# A nanobody against a DUF116 domain-containing protein

A loop glutamine sits at the heart of this site on a DUF116 domain-containing protein from the TACK group. Nearby strands offer leucine, isoleucine and tyrosine side chains, with charged residues around them. All structures and binding outcomes here are computed, not measured.

Target: MPYRFNFDLSAVPRQFFEEILRASYERGIHKRMANKAMYLVRMFKLDELTGLDLQNAITVVEDMLEICIMSEMGRRKFGNAKRKALFLPHCSRKYMDSRCKAIFDESIPSYLCQKCSSDCLIRRAIEIAEERGYDVYVVPGGSCIPKILERGGYDAVVGVACGMELKLASKFLSNIPAQGIPLVKNGCSLTRFDLDSLKRALI

Starting nanobody: QVQLQESGGGLVEAGGSLRLSCLGSGLISSFRLVGWFRQAPGKEREFVASIDLRNGKLNYADSVKGRFTISRDNAKNTVYLQMSSLKPEDTAVYYCAGFGHPTPEVWGQGTQVTVSS

Backbone model:
């Protein structure tokens, strides 16, 4: 289920992501998730930055922290992976109209990026992932992922989606090492994610 | 993996025509889609045209619509770019690329097209 609200953390300082990662390694963090999330919301003034009420901002950060914890556990198991997949959301494309020349291949399903714009976040992510041996899928929704995984024989997965969707997806991927990169800007189009976090995950 | 090789580039006067060819080392139909791209000196690579090999759908950049035609010859295992009414701003290295899943896509080495005024 997507969030019932929109947010944009694109202007958050880089230090925020460093603090999330550091917190994911704290002893006993699983017992202090909500308190840590509240601390980070106040430290970076995320309710002011996003216009969310305090409780919704805490929810977003708590989900990001949970995804980071899960991802760091999964990352430790990537070293022997031979077949690796990256799932990207189509809504992170620079253009959602005919200016994007991507073709939707229903048989997969996935959008086939034709690398039209050099500053497209999807294109940049694809180029990095392909260089590192990943098969890349640009999907219209998370329901496509199980179908693709059933056919592909992947032994490691990286996914980009909202934190709530990543938490739900992690319950279906218990047998495959996985890492998640939560969206920093959600919505129906022009969604964003942190490319440095993605680069770190693509091992 | 199918490799792609471009040919047909060269020097041509403004208003002239050239036909570029993209030949596969194996069946080019193993790609879902073949596209042409170009890169002029000091500029980023840009999309020119593509053909969806499953359903025949064509796409063109606005800058080449009406002047360029992408086509396919199954018997020769080749995708073509017919360029007409060439302008000096069409000068670039032209690449063909094959797209499909799983990734990555395959790129040719490029062929130079130079349009003199």
């Amino acid at each position: 289920m997507p969030y019932r609200f929109n947010f944009d953390l694109s202007a958050v300082p880089r230090q925020f992501f460093e603090e999330i990662l550091r917190a994911s390694y704290e002893r006993g963090i699983h017992k202090r998730m909500a308190n840590k999330a509240m601390y980070l919301v106040r430290m970076f003034k995320l309710d002011e930055l996003t216009g969310l009420d305090l409780q919704n901002a805490i929810t977003v950060v708590e989900d990001m922290l949970e995804i980071c914890i899960m991802s760091e556990m999964g990352r430790r198991k990537f070293g022997n992976a031979k077949r690796k997949a990256l799932f990207l959301p189509h809504c992170s494309r620079k253009y959602m109209d005919s200016r994007c020349k991507a073709i939707f291949d229903e048989s997969i399903p996935s959008y086939l990026c034709q690398k039209c714009s050099s500053d497209c976040l999807i294109r940049r992510a694809i180029e990095i992932a392909e260089e590192r041996g990943y098969d890349v899928y640009v999907v219209p929704g998370g329901s496509c992922i199980p179908k693709i995984l059933e056919r592909g024989g992947y032994d490691a997965v990286v996914g980009v989606a909202c934190g709530m969707e990543l938490k739900l997806a992690s319950k279906f991927l218990s047998n495959i090492p996985a890492q998640g990169i939560p969206l920093v800007k959600n919505g129906c189009s022009l969604t964003r994610f942190d490319l440095d976090s993605l680069k770190r995950a693509l091992i | 993996q199918v490799q792609l090789q471009e040919s047909g580039g060269g020097l041509v006067e403004a208003g002239g025509s050239l036909r570029l060819s993209c030949l596969g080392s194996g069946l080019i139909s193993s790609f879902r889609l073949v596209g042409w791209f170009r890169q002029a000196p000091g500029k980023e690579r840009e999309f020119v045209a593509s053909i969806d090999l499953r359903n025949g759908k064509l796409n063109y950049a606005d800058s080449v619509k009406g002047r360029f035609t992408i086509s396919r010859d199954n018997a020769k295992n080749t995708v073509y770019l017919q360029m007409s009414s060439l302008k000096p701003e069409d000068t670039a290295v032209y690449y063909c690329a094959g797209f499909g899943h799983p990734t990555p896509e395959v790129w040719g080495q490029g062929t130079q097209v130079t349009v003199s005024s």

Numbering is sequential along each chain. Every change is made to the binder, starting from the incumbent, the best design so far.

## Trial 1

His101Val and Glu105Thr, both in CDR3, greatly improve predicted binding and are carried forward. Valine gives up histidine's hydrogen bonds but still rests on target Ile108, Leu112 and Tyr137. Threonine trades a salt bridge with target Lys115 for hydrogen bonds to Lys115 and Glu130. Removing a negative charge beside Glu130 plausibly helps, though neither change is tested alone.

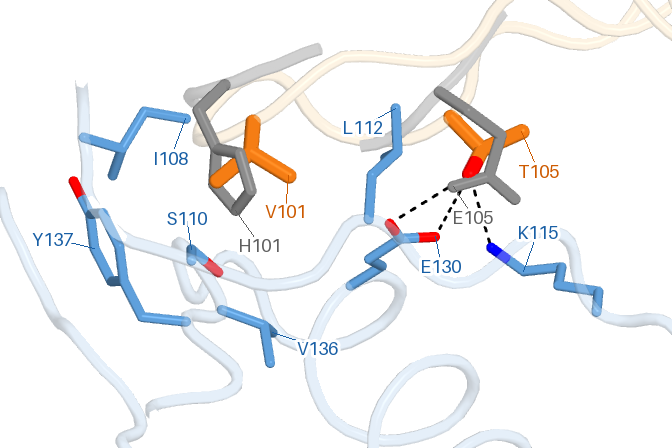
His101Val and Glu105Thr, old side chains gray and new orange, with target Leu112, Lys115, Glu130 and Tyr137 in blue. These views use one predicted model apiece and draw its polar contacts as dashes; the text goes by what most predictions agree on, which may be fewer bonds.

## Trial 2

With Ile28Leu and Val101Ile, the design comes out ahead in the prediction and becomes the incumbent. CDR1 position 28 makes no lasting contact either way. The larger Ile101 adds target Ser110 to valine's contacts, so fuller packing is the likelier explanation.

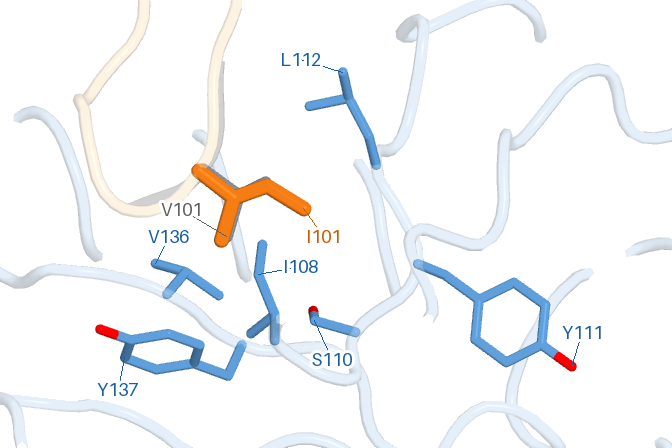
Val101Ile among target Ile108, Ser110, Leu112 and Tyr137.

## Trial 3

Asp52Ser and Phe99Ile sharply reduce predicted binding. CDR2 position 52 loses a glancing contact with target Ile103. In CDR3, phenylalanine lies against target Leu112 and Gln114, whereas isoleucine only grazes Cys113, perhaps because it branches too near the backbone.

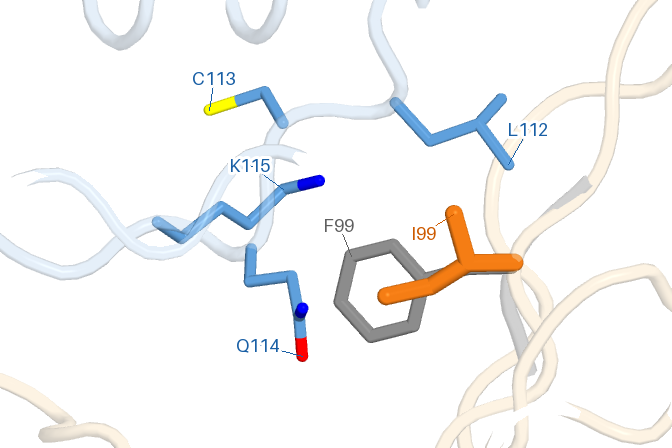
Phe99Ile beside target Leu112, Cys113 and Gln114.

## Trial 4

Ser50Gly, Asp52Tyr, Asn59Arg and Phe99Met together come out behind in the prediction. In CDR2, Tyr52 gains packing and a hydrogen bond to target Asp105, and Arg59 reaches target Ile103. However, Gly50 loses serine's hydrogen bond to target Gln114, which Met99 only brushes. A looser hold on Gln114 may outweigh the gains.

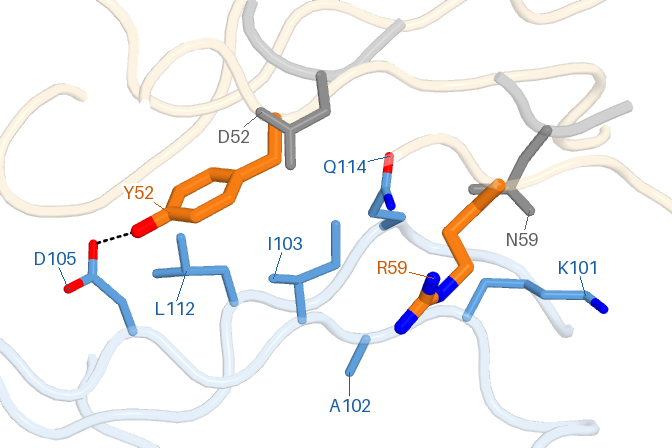
Asn59Arg and Asp52Tyr near target Lys101, Ile103 and Asp105.

## Trial 5

Predicted binding falls steeply with Asn59Ser and Pro102Val. The incumbent's Asn59 meets target Lys101 and its Pro102 meets target Asp135, but the variant cannot be placed reliably. Proline's rigidity may help shape CDR3.

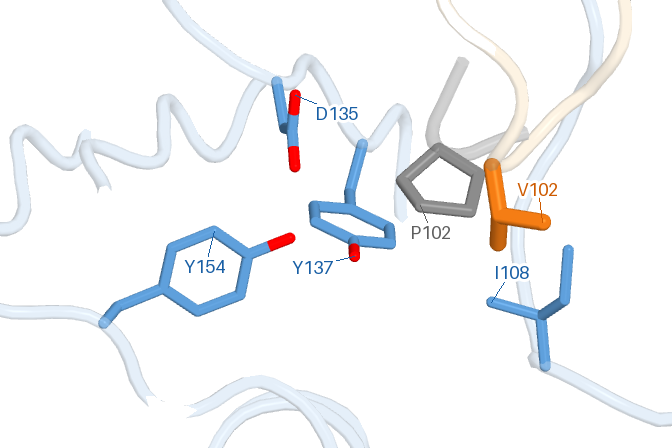
Pro102Val, overlaid on the incumbent's pose, near target Asp135 and Tyr137.

## Trial 6

Asn59Gln and Phe99Arg reduce predicted binding. Both add hydrogen bonds to the target backbone, at Lys101 and Cys113 respectively. Arginine keeps target Leu112 but loses phenylalanine's contact with Gln114, and its charge may suit this partly nonpolar spot poorly.

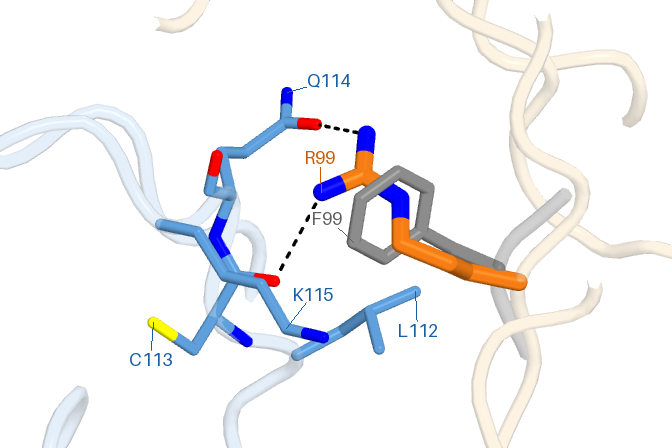
Phe99Arg beside target Leu112, Cys113 and Gln114.

## Trial 7

Leu33Val, Phe99Met, Gly100Ser and Thr103Arg improve predicted binding, and all are kept. Val33 in CDR1 lets go of target Ile103, but it and Met99 still cover target Leu112 and Gln114. Ser100 and Arg103 only skim the surface. Binder Ile101 gains target Tyr111, and Pro102 forms a main-chain hydrogen bond with target Val136, while binder Arg32 and Arg54 lose their salt bridges to target Asp105. CDR3 may be better seated, though no single change can be credited.

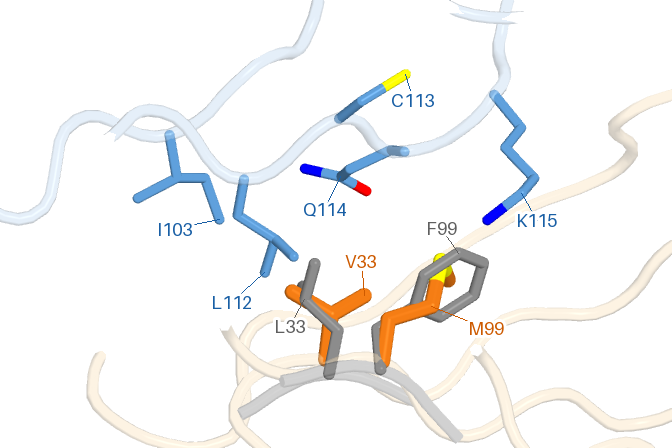
Leu33Val and Phe99Met with target Ile103, Leu112 and Gln114.

## Trial 8

Ile101Leu with Thr105Gln falls behind the new incumbent in the prediction. Leucine loses touch with target Tyr111 and Tyr137. Glutamine still bonds to target Lys115 but drops threonine's hydrogen bonds to Glu130. Either loss could contribute.

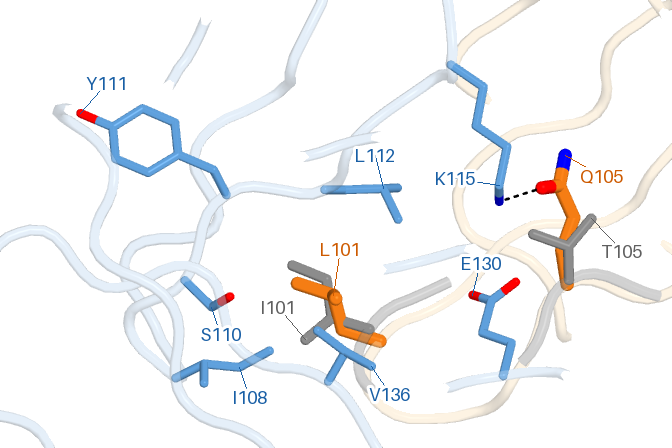
Ile101Leu and Thr105Gln with target Tyr111, Lys115 and Glu130.

## Trial 9

Arg32Thr, Arg103His, Pro104Tyr and Thr105Asn greatly reduce predicted binding. His103 and Tyr104 form hydrogen bonds to target Glu130 and Gln114, respectively. Yet Asn105 disengages, Thr32 scarcely reaches target Leu112, and binder Val33 leaves both Leu112 and Gln114. The new bonds apparently cannot make up for this.

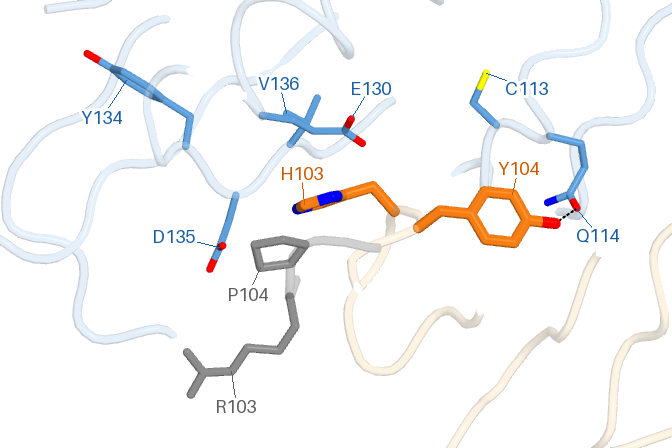
Arg103His and Pro104Tyr near target Gln114 and Glu130, with the incumbent overlaid on the new pose.

## Trial 10

Arg32Leu and Arg103Val put the design far behind in the prediction. The incumbent's Arg32 leans on target Leu112, and its Arg103 lies near target Glu130 and Asp135. Losing positive charge near these acids may matter, but there is no dependable modelled complex to check.

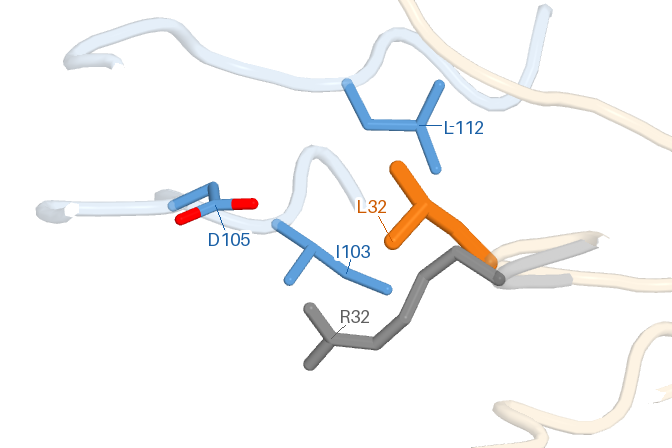
Arg32Leu, overlaid on the incumbent's pose, near target Asp105 and Leu112.

## Trial 11

Predicted binding is much reduced by Arg32Trp, Ser50Ala, Asn59Phe and Thr105Tyr. The variant's placement is uncertain, so contacts cannot identify the cause. The changes add aromatic bulk and replace side chains that hydrogen-bond to target Gln114, Lys115 and Glu130.

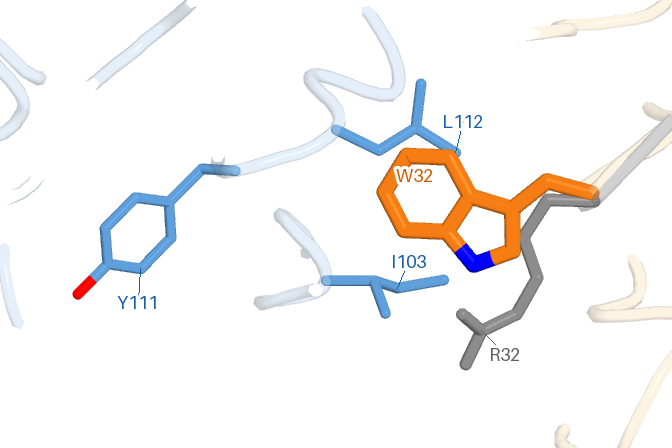
Arg32Trp, overlaid on the incumbent's pose, near target Ile103, Tyr111 and Leu112.

## Trial 12

Val33Ser and Asn59Asp come out far behind in the prediction, with no trustworthy binding arrangement. Serine puts a small polar group where valine covers target Leu112 and Gln114, a plausible cost. Any attraction between the aspartate and target Lys101 fails to rescue the pair.

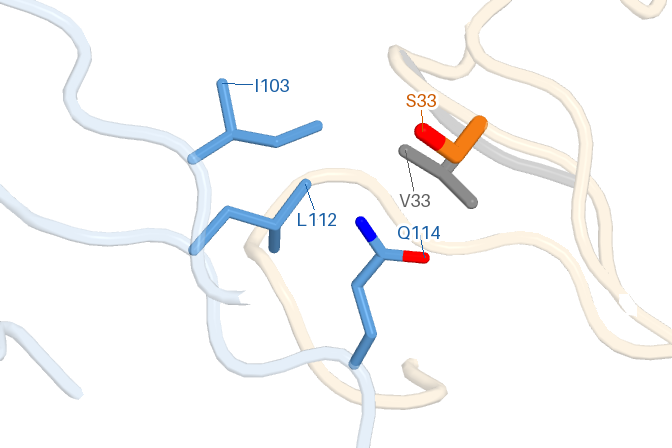
Val33Ser, overlaid on the incumbent's pose, near target Leu112 and Gln114.

## Trial 13

Met99Leu and Ile101Leu leave predicted binding essentially unchanged, and the incumbent stays. Leu99 preserves methionine's contacts with target Leu112 and Gln114, while Leu101 again loses target Tyr111 and Tyr137. This points to Thr105Gln as the liability in trial 8, unless Leu99 is compensating here.

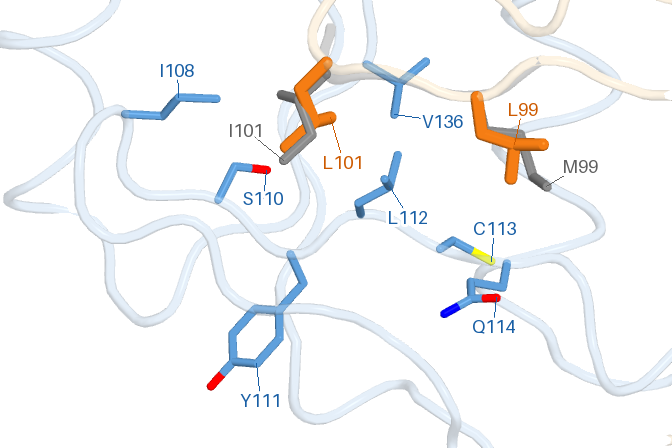
Ile101Leu and Met99Leu with target Tyr111, Leu112 and Gln114.

## Trial 14

Val33Ala and Ile101Val bring a large drop in predicted binding, and no reliable complex emerges. Both shrink side chains that rest on target Leu112. Valine at 101 is accommodated in trial 1, so Ala33, or the combined loss of bulk, is the likelier cause.

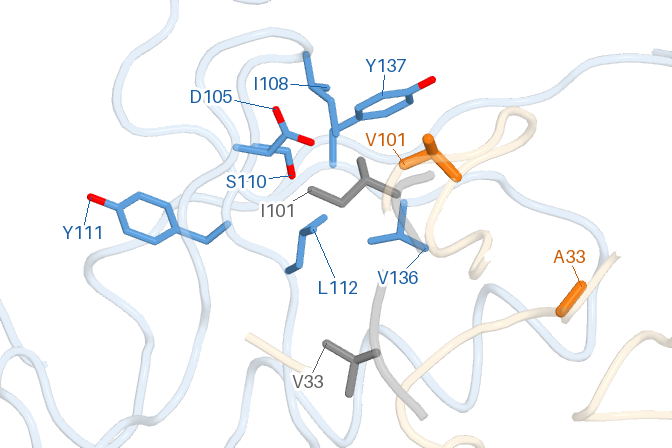
Ile101Val and Val33Ala with target Ile108, Leu112 and Tyr137.

## Trial 15

With Ile101Pro and Arg103Ile, the design trails far behind in the prediction. Proline keeps target Ile108 and Leu112 but loses Ser110, Tyr111 and Tyr137, and may distort the loop. Binder position 103 remains marginal, now uncharged beside target Glu130.

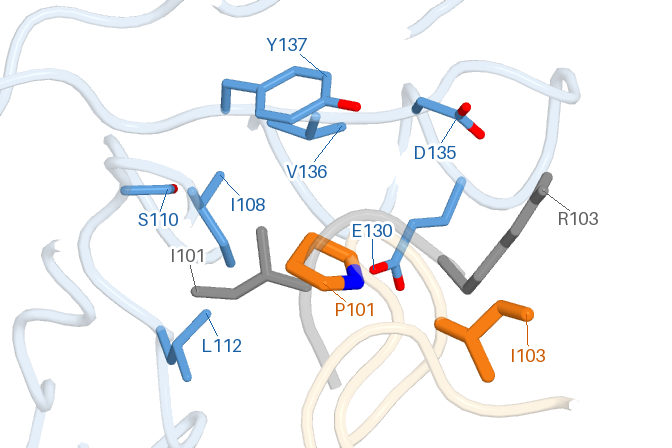
Ile101Pro and Arg103Ile with target Ile108, Leu112, Glu130 and Tyr137.

## Trial 16

Ile101His and Thr105Tyr strongly reduce predicted binding. Histidine hydrogen-bonds to target Ser110 but loses Tyr111; tyrosine exchanges the hydrogen bonds to target Lys115 and Glu130 for one to the Cys113 backbone. Binder Val33 and Met99 slip off target Gln114. The salt bridges to target Asp105 return, seemingly without offsetting these losses.

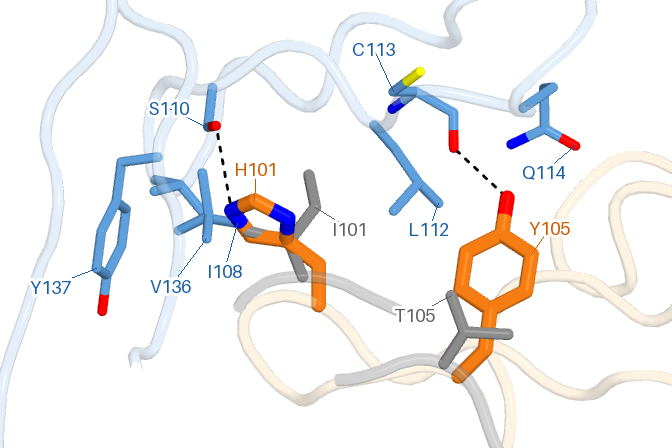
Ile101His and Thr105Tyr with target Ser110, Cys113, Gln114 and Tyr137.

## What the target asks of a binder

The best design overall comes from trial 7 and carries Ile28Leu, Leu33Val, Phe99Met, Gly100Ser, His101Ile, Thr103Arg and Glu105Thr.

Final nanobody: QVQLQESGGGLVEAGGSLRLSCLGSGLLSSFRVVGWFRQAPGKEREFVASIDLRNGKLNYADSVKGRFTISRDNAKNTVYLQMSSLKPEDTAVYYCAGMSIPRPTVWGQGTQVTVSS

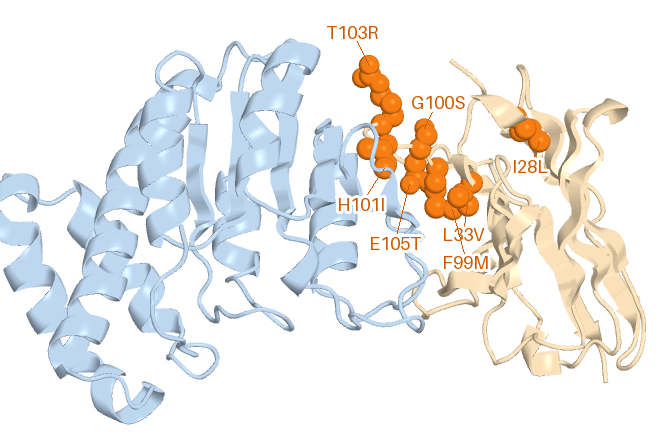
The final complex, target pale blue and binder pale orange, with side chains that differ from the start as orange spheres.

Because changes always come in groups, preferences at single positions are inferences. The predictions favor nonpolar cover over target Leu112 and Gln114, supplied by valine or leucine at binder position 33 and methionine, leucine or phenylalanine at 99. At 101 they favor an aliphatic side chain, with isoleucine making the broadest contact between target Ile108 and Tyr137. At 105 they favor threonine, small and neutral, hydrogen-bonding to both target Lys115 and Glu130.

Binder Ser50, which bonds to target Gln114, is worth keeping along with Arg32, Asn59 and Pro102, since every variant replacing one falls behind. The predictions argue against an acidic or bulky residue at 105, alanine or serine at 33, isoleucine or arginine at 99, and proline or histidine at 101. They also disfavor adding hydrogen bonds or salt bridges at the expense of packing around target Leu112 and Gln114.